# Designing a nanobody against a CENP-V/GFA domain protein

The target is a bacterial CENP-V/GFA domain-containing protein, and the sequence used here may represent just one domain of it.

Target sequence: MTDQSVRMLAGRCLCGAVHFVVADEFRYAANCHCVDCRRTTGSAFKPFAGIERAKFTVTEGADHLQTYGEENAHNGRCGKCGSFLYSVVRDGDYVHVALGPLADEPTIRPSEHIFVGSKAPWYTINDELPQYWAHVAHGPPINR

Starting nanobody (VHH) sequence: EVQLVESGGGLVQAGGSLRLSCVASGISMRDKAFAWYRQPPGNERDWVATIENDDGQFADSVKGRFTVSRDNAKNTLYLQMNSLEPEDTATYYCWDARIYIWGQGTLVTVSS

Computed backbone of the complex, before any changes:
Amino acid sequence: MTDQSVRMLAGRCLCGAVHFVVADEFRYAANCHCVDCRRTTGSAFKPFAGIERAKFTVTEGADHLQTYGEENAHNGRCGKCGSFLYSVVRDGDYVHVALGPLADEPTIRPSEHIFVGSKAPWYTINDELPQYWAHVAHGPPINR
Amino acid sequence: EVQLVESGGGLVQAGGSLRLSCVASGISMRDKAFAWYRQPPGNERDWVATIENDDGQFADSVKGRFTVSRDNAKNTLYLQMNSLEPEDTATYYCWDARIYIWGQGTLVTVSS
Repeated sequence: MTDQSVRMLAGRCLCGAVHFVVADEFRYAANCHCVDCRRTTGSAFKPFAGIERAKFTVTEGADHLQTYGEENAHNGRCGKCGSFLYSVVRDGDYVHVALGPLADEPTIRPSEHIFVGSKAPWYTINDELPQYWAHVAHGPPINR
Repeated sequence: EVQLVESGGGLVQAGGSLRLSCVASGISMRDKAFAWYRQPPGNERDWVATIENDDGQFADSVKGRFTVSRDNAKNTLYLQMNSLEPEDTATYYCWDARIYIWGQGTLVTVSS
């Protein structure tokens, strides 16, 4: 009798104080250009993937996590090195995992750019992914 | 506890105006991306408008008739709807793009 286990992806902060695992079962992934994502990451956009919160676990260094927000709606980062790691969203039901801290490559890839209306003027999107002014549900992409 | 609560919906005649409100609690609306969506009866949820910083963007079907604004002191997002048409009949939701939460919705019915 054999069962297939779910592939687990490891991730960590820069200094190694915080480690996490997440199932390779992301439901969606995107590059978000909104102002909050740019400020949170210190970057042109936040590449992230979304999954049910129960499939994401901090395995080491939970006492080093620094959170900004409330239990059901917050950003999580390493309190020692400042690496941004994840956000709790959808009233606590989902986590948006930052892709950069992953040590293992997820099967999913970002499928679109969202909130391109707030894209940093100093950054040029050079891929062919659909670009949405706001979220994906507002009609056709603006770059087609 | 983060909540978005829409209000201001109701029955209005075609050509009329209505202002919807979305009050946020547990998060600040200052300088953040918020959107209005609507779900017509028996249809999927459609994007209506987004506000980010001082800029508003609108679906083609509502451009020139709808405006979006916010009052940071009241932590409230507004959707001003003018020249309403029966096709604008829908449940209207506000949506926080950062944490992916929806309000409960407020029903707008436009009669001819």

The site on the target includes helical residues Val35, Asp36 and Arg39, strand residues Ala73 and His96, and loop residues such as Cys34, Arg90, Phe115, Trp133, His135 and His138. Numbering runs sequentially along each chain, without an antibody numbering scheme.

The starting nanobody meets this site with its three binding loops, CDR1, CDR2 and CDR3, and part of its framework. All structures and binding effects described here are predicted by computation; none is measured in a laboratory. Each variant is built on and compared with the working design, the best sequence up to that point.

## Y100H

Can histidine stand in for the binder's Tyr100 in CDR3? Predicted affinity is essentially unchanged, and the working design keeps tyrosine. Both rings rest against target Arg90, His96 and His135, which suggests that a smaller polar aromatic side chain can do the same job.

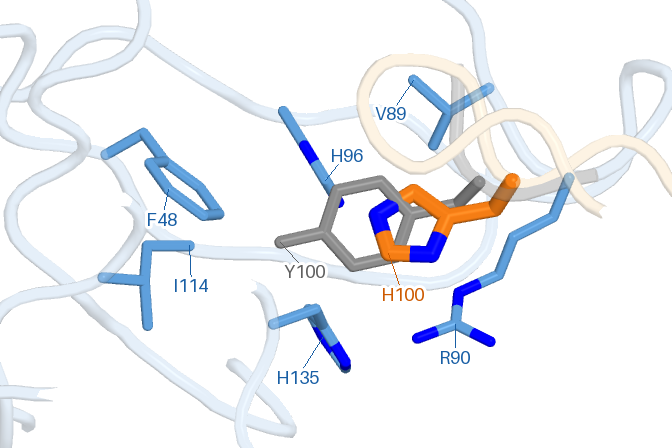
Y100H, with the old side chain in gray, the new one in orange, and target residues including Arg90, His96 and His135 in blue. Dashes in these pictures mark polar contacts in a single prediction; the text follows the consensus of the predictions, so the two can differ.

## R98G

What happens when the binder's Arg98, also in CDR3, becomes glycine? Predicted affinity falls. Arginine lies against target Asp36 and forms a salt bridge with it, whereas the glycine variant cannot be placed reliably. Removing the side chain probably sacrifices packing and loosens the loop.

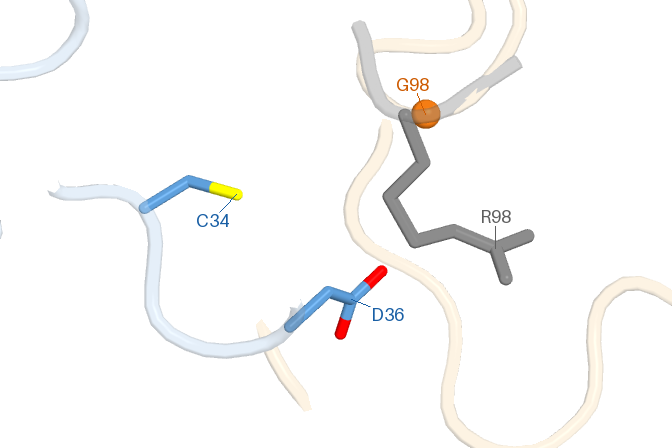
R98G beside target Cys34 and Asp36.

## R98K

How does lysine, another positive residue, fare at binder position 98? This mutation is also expected to reduce affinity. Lysine could in principle pair with target Asp36 as arginine does, but no dependable binding geometry emerges. Positive charge alone appears insufficient here.

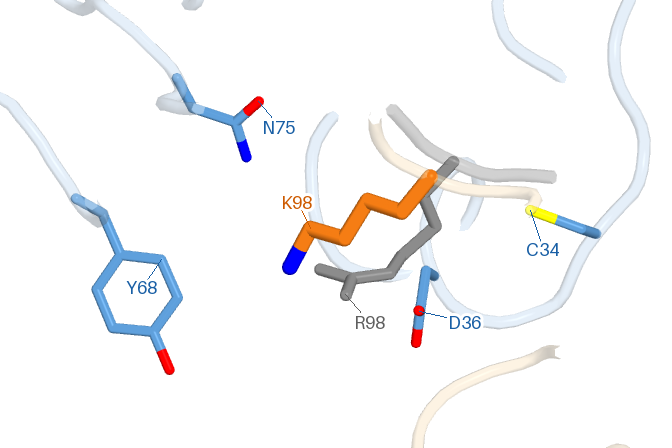
R98K with target Cys34, Asp36, Tyr68 and Asn75.

## D31E

What follows from lengthening the binder's Asp31 in CDR1 to glutamate? The result is a predicted loss. Aspartate only grazes target Asp36 and Arg39, and the glutamate's placement is uncertain, so the contacts do not explain the difference.

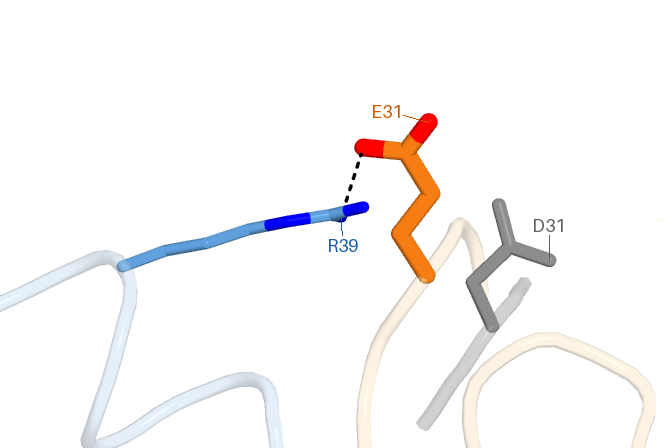
D31E near target Arg39.

## Y100N

Can asparagine take over from the binder's Tyr100? Predicted affinity decreases. Tyrosine's packing against target Arg90, His96 and His135 gives way to an uncertain arrangement. Since histidine is tolerated, the likely shortcoming is that asparagine offers polarity without the broad face of a ring.

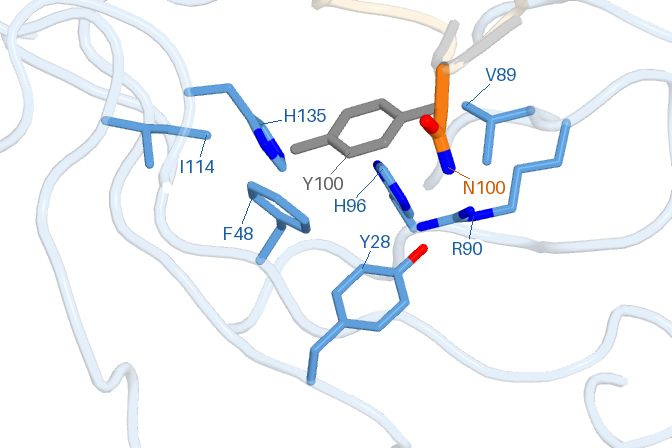
Y100N laid onto the working design's pose, among target residues including Arg90, His96 and His135.

## A97D

What does an acid do in place of the binder's Ala97 in CDR3? The modelled interface deteriorates. Alanine sits against target Phe115, while the aspartate variant has no trustworthy pose. A carboxylate is costly to pull out of water, and a nonpolar ring would offer little compensation.

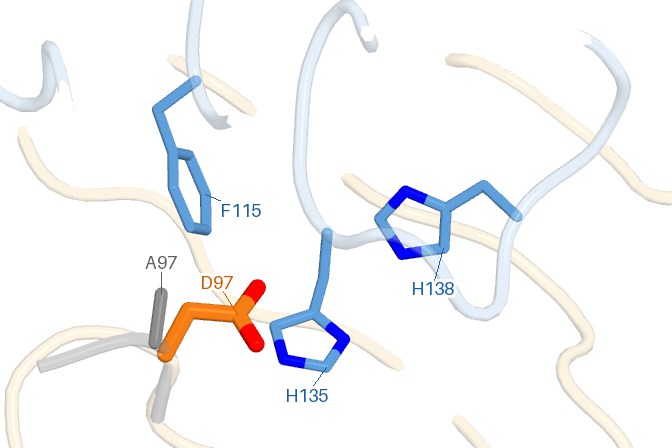
A97D with target Phe115, His135 and His138.

## A33N

How does the design respond when Ala33 in CDR1 becomes asparagine? Predicted affinity falls. This binder alanine also touches target Phe115, and the variant's binding geometry is unresolved. A larger, polar amide may fit poorly where a methyl group meets the ring.

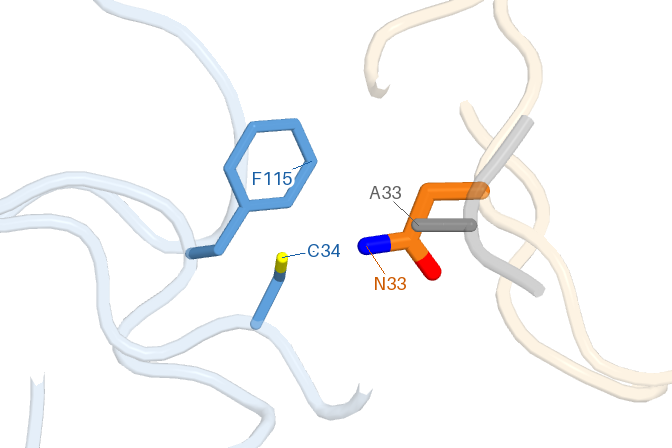
A33N beside target Cys34 and Phe115.

## A97L

What about a larger hydrophobic residue, leucine, at binder position 97? The mutation is expected to reduce affinity. Leucine is chemically compatible with alanine's partner, target Phe115, yet it finds no reliable placement. Taken with the aspartate result, this points to limited room.

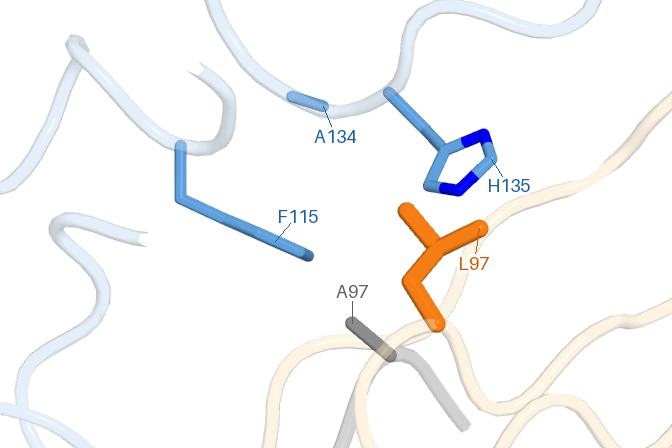
A97L with target Phe115, Ala134 and His135.

## A97K

Does a long, flexible lysine suit binder position 97? It brings a predicted loss, so the starting sequence remains the working design. No well-defined arrangement replaces alanine's contact with target Phe115. Acidic, hydrophobic and basic replacements all add bulk, making size the simplest shared explanation.

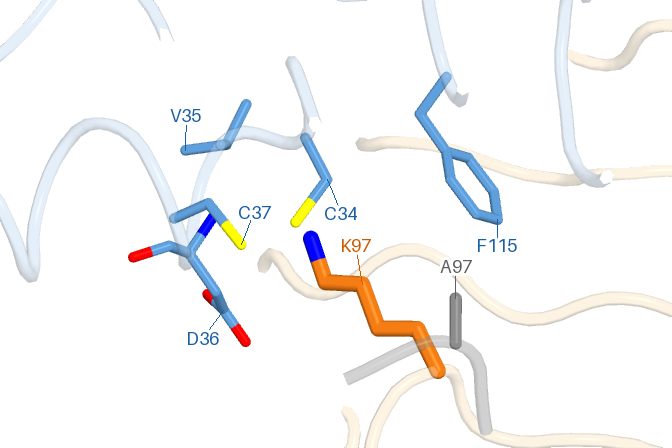
A97K superimposed on the working design's pose, near target residues including Cys34, Asp36 and Phe115.

## R98H

What happens with histidine in place of the binder's Arg98? Predicted affinity rises, and R98H enters the working design. Histidine stays against target Asp36 but gives up the salt bridge. Given the glycine and lysine results, a compact ring seems to matter more here than a positive charge.

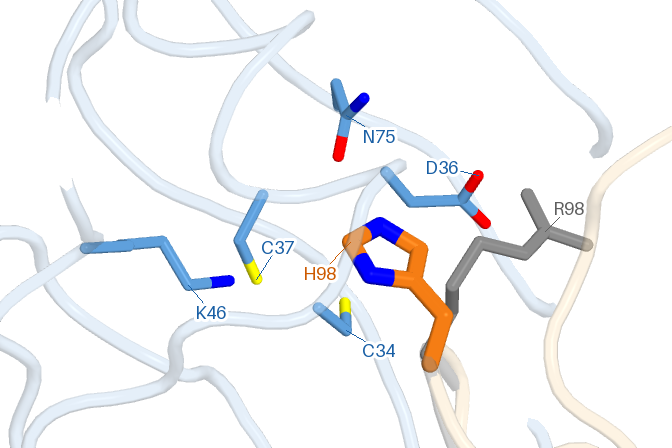
R98H among target residues including Cys34, Asp36 and Cys37.

## Y100F

What is the effect of removing the hydroxyl from the binder's Tyr100? Predicted affinity decreases. In the working design, tyrosine now hydrogen bonds to target His135 as well as lying against it. Phenylalanine keeps the contacts with target Arg90 and His96 but loses His135, suggesting that a polar group on the ring helps engage that residue.

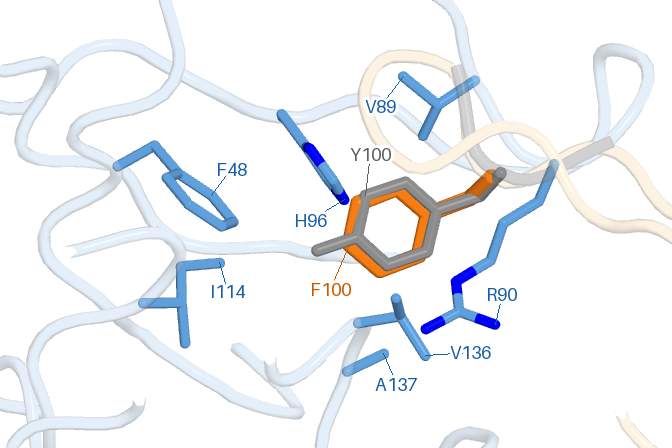
Y100F with target residues including Arg90, His96 and Ile114.

## Y100R

How does arginine fare at binder position 100? The predicted loss is large. Tyrosine's packing and its hydrogen bond to target His135 give way to a complex that cannot be modelled with confidence. Arginine lacks the aromatic ring and may also be repelled by target Arg90.

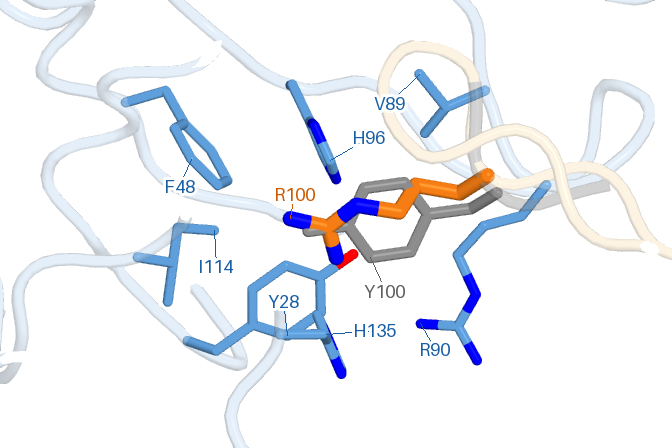
Y100R among target residues including Arg90, His96 and His135.

## H98P

Can proline, a different kind of ring, replace the binder's His98? Predicted affinity falls sharply. Histidine rests against target Asp36, whereas the proline variant has no dependable pose. Proline restricts the backbone and removes its amide hydrogen, so it may distort CDR3 next to binder Ile99, whose backbone bonds to that of target Arg90.

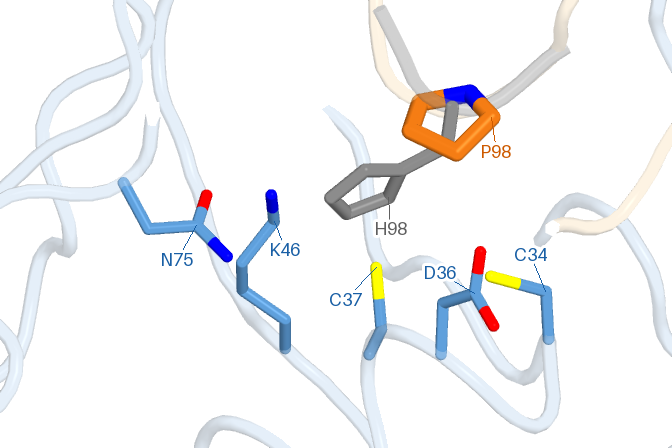
H98P near target residues including Cys34, Asp36 and Cys37.

## D31G

What if the binder's Asp31 is trimmed to glycine? The modelled interface deteriorates. Aspartate makes only glancing contact with target Val35, Asp36 and Arg39, while glycine forms a backbone hydrogen bond to Arg39. These contacts do not account for the loss, though extra flexibility or weaker attraction to Arg39 might contribute.

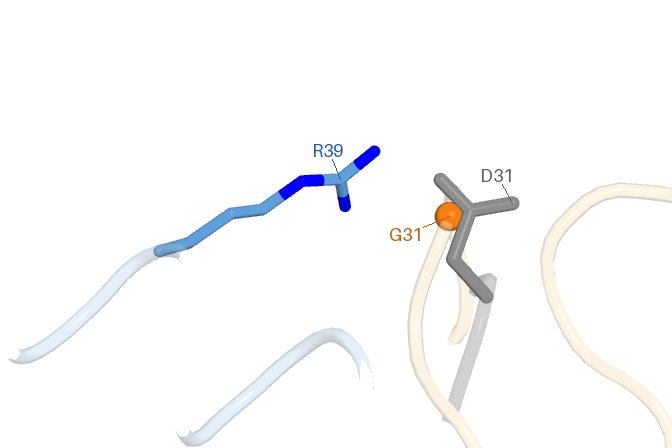
D31G beside target Arg39.

## E52L

What comes of exchanging the binder's Glu52 in CDR2 for leucine? The mutation is expected to enhance affinity, and it joins R98H in the working design. Glutamate hydrogen bonds to target Ser118 and the backbone of Val35. Leucine instead nestles against target Phe115, Gly117 and Trp133, and binder Thr50 gains contact with Trp133 too.

Covering this largely aromatic surface is probably worth more than the lost hydrogen bonds, which must repay the cost of stripping water from a charged group.

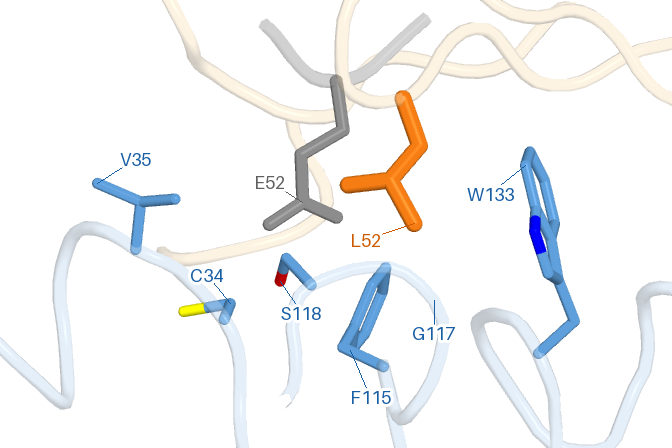
E52L with target residues including Val35, Phe115, Gly117, Ser118 and Trp133.

## Q57R

How does arginine compare with the binder's Gln57 in CDR2? Predicted affinity increases, and Q57R is carried forward with E52L/R98H. Both side chains lie against target Trp133, where arginine's flat, positive tip could add a cation–π attraction, although that is an inference. Binder Tyr100 loses its hydrogen bond to target His135, so that bond appears dispensable in this setting.

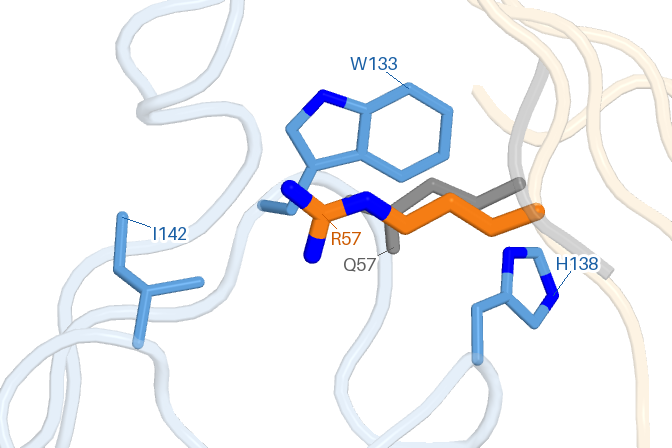
Q57R with target Trp133, His138 and Ile142.

## L52V

What changes when the binder's Leu52 is shortened to valine? Predicted affinity holds about level, and leucine stays. In the working design leucine touches target Gly117 and Trp133, and valine adds Phe115 and Ser118.

Elsewhere, binder Val2 gains contact with target Ala73, binder Tyr37 settles against target His138, and binder His98 trades target Cys34 for Cys37. A longer list of contacts need not mean a predicted gain, and either branched hydrophobic residue seems adequate.

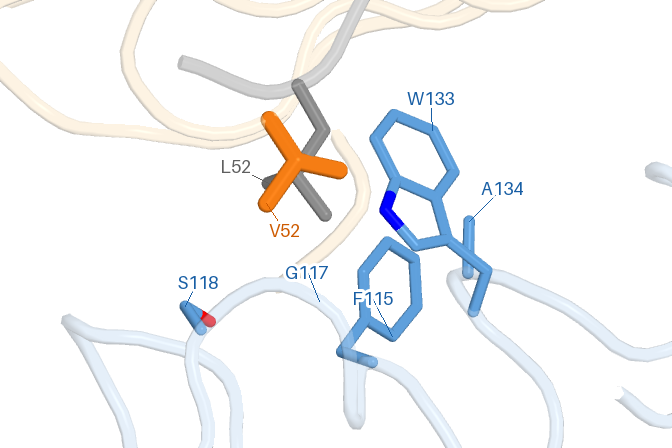
L52V among target residues including Phe115, Gly117, Ser118 and Trp133.

## G26H

What does a histidine do in place of the binder's Gly26 in CDR1? There is no appreciable change in predicted affinity, so glycine is retained. Glycine scarcely reaches target Glu70, while histidine leans against it, and binder Glu1 picks up contact with target Asn72. These additions may be too peripheral to matter.

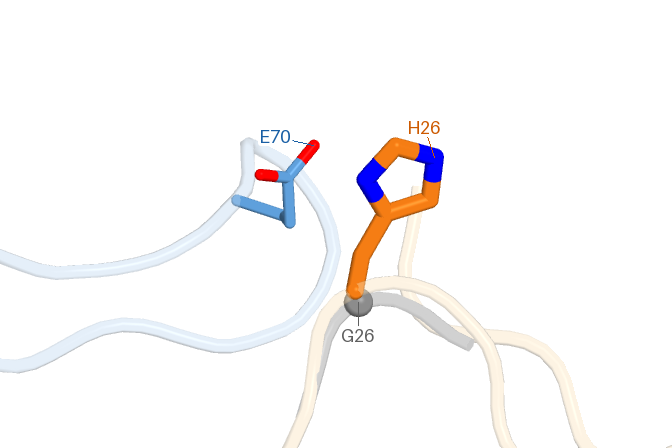
G26H beside target Glu70.

## E52L/Q57R/R98H

The best design overall carries E52L/Q57R/R98H. It shows a large predicted gain over the starting nanobody, and its interface is modelled with confidence.

Final sequence: EVQLVESGGGLVQAGGSLRLSCVASGISMRDKAFAWYRQPPGNERDWVATILNDDGRFADSVKGRFTVSRDNAKNTLYLQMNSLEPEDTATYYCWDAHIYIWGQGTLVTVSS

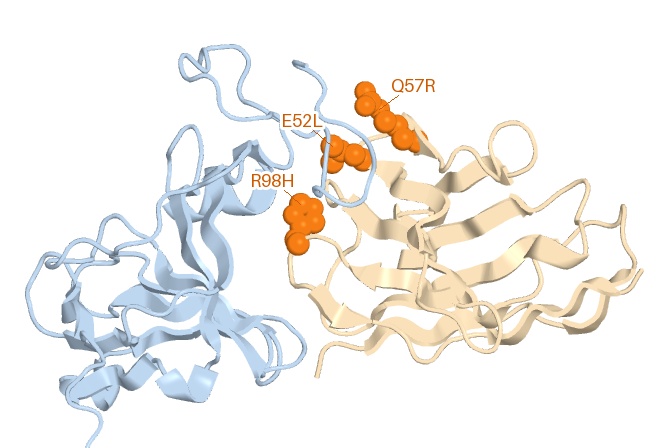
The whole final complex, with the target in pale blue, the binder in pale orange and the E52L/Q57R/R98H side chains as orange spheres.

## What this target wants from a binder

The predictions favor close packing around target Phe115 and Trp133. Binder positions 33 and 97 do best with small alanines against Phe115. Position 52 suits leucine or valine near target Gly117 and Trp133, and position 57 favors arginine over glutamine against the same tryptophan. Histidine is preferred at position 98, where it finally rests on target Cys34 and Phe115. Position 100 favors a polar aromatic, tyrosine or histidine, against target Arg90, His96 and His135.

In the final model, binder Asp31 and Lys32 form salt bridges with target Arg39 and Asp36, respectively. Binder Tyr37, Trp47, Thr50 and Trp95 gather around target His138, and binder Ile99 pairs its backbone with that of target Arg90. Of these binder residues only Asp31 is tested by mutation, and it is preferred to both glutamate and glycine.

The predictions argue against larger side chains at binder position 97, asparagine at 33, glycine, lysine or proline at 98, and replacements at 100 that give up either the ring or its polarity.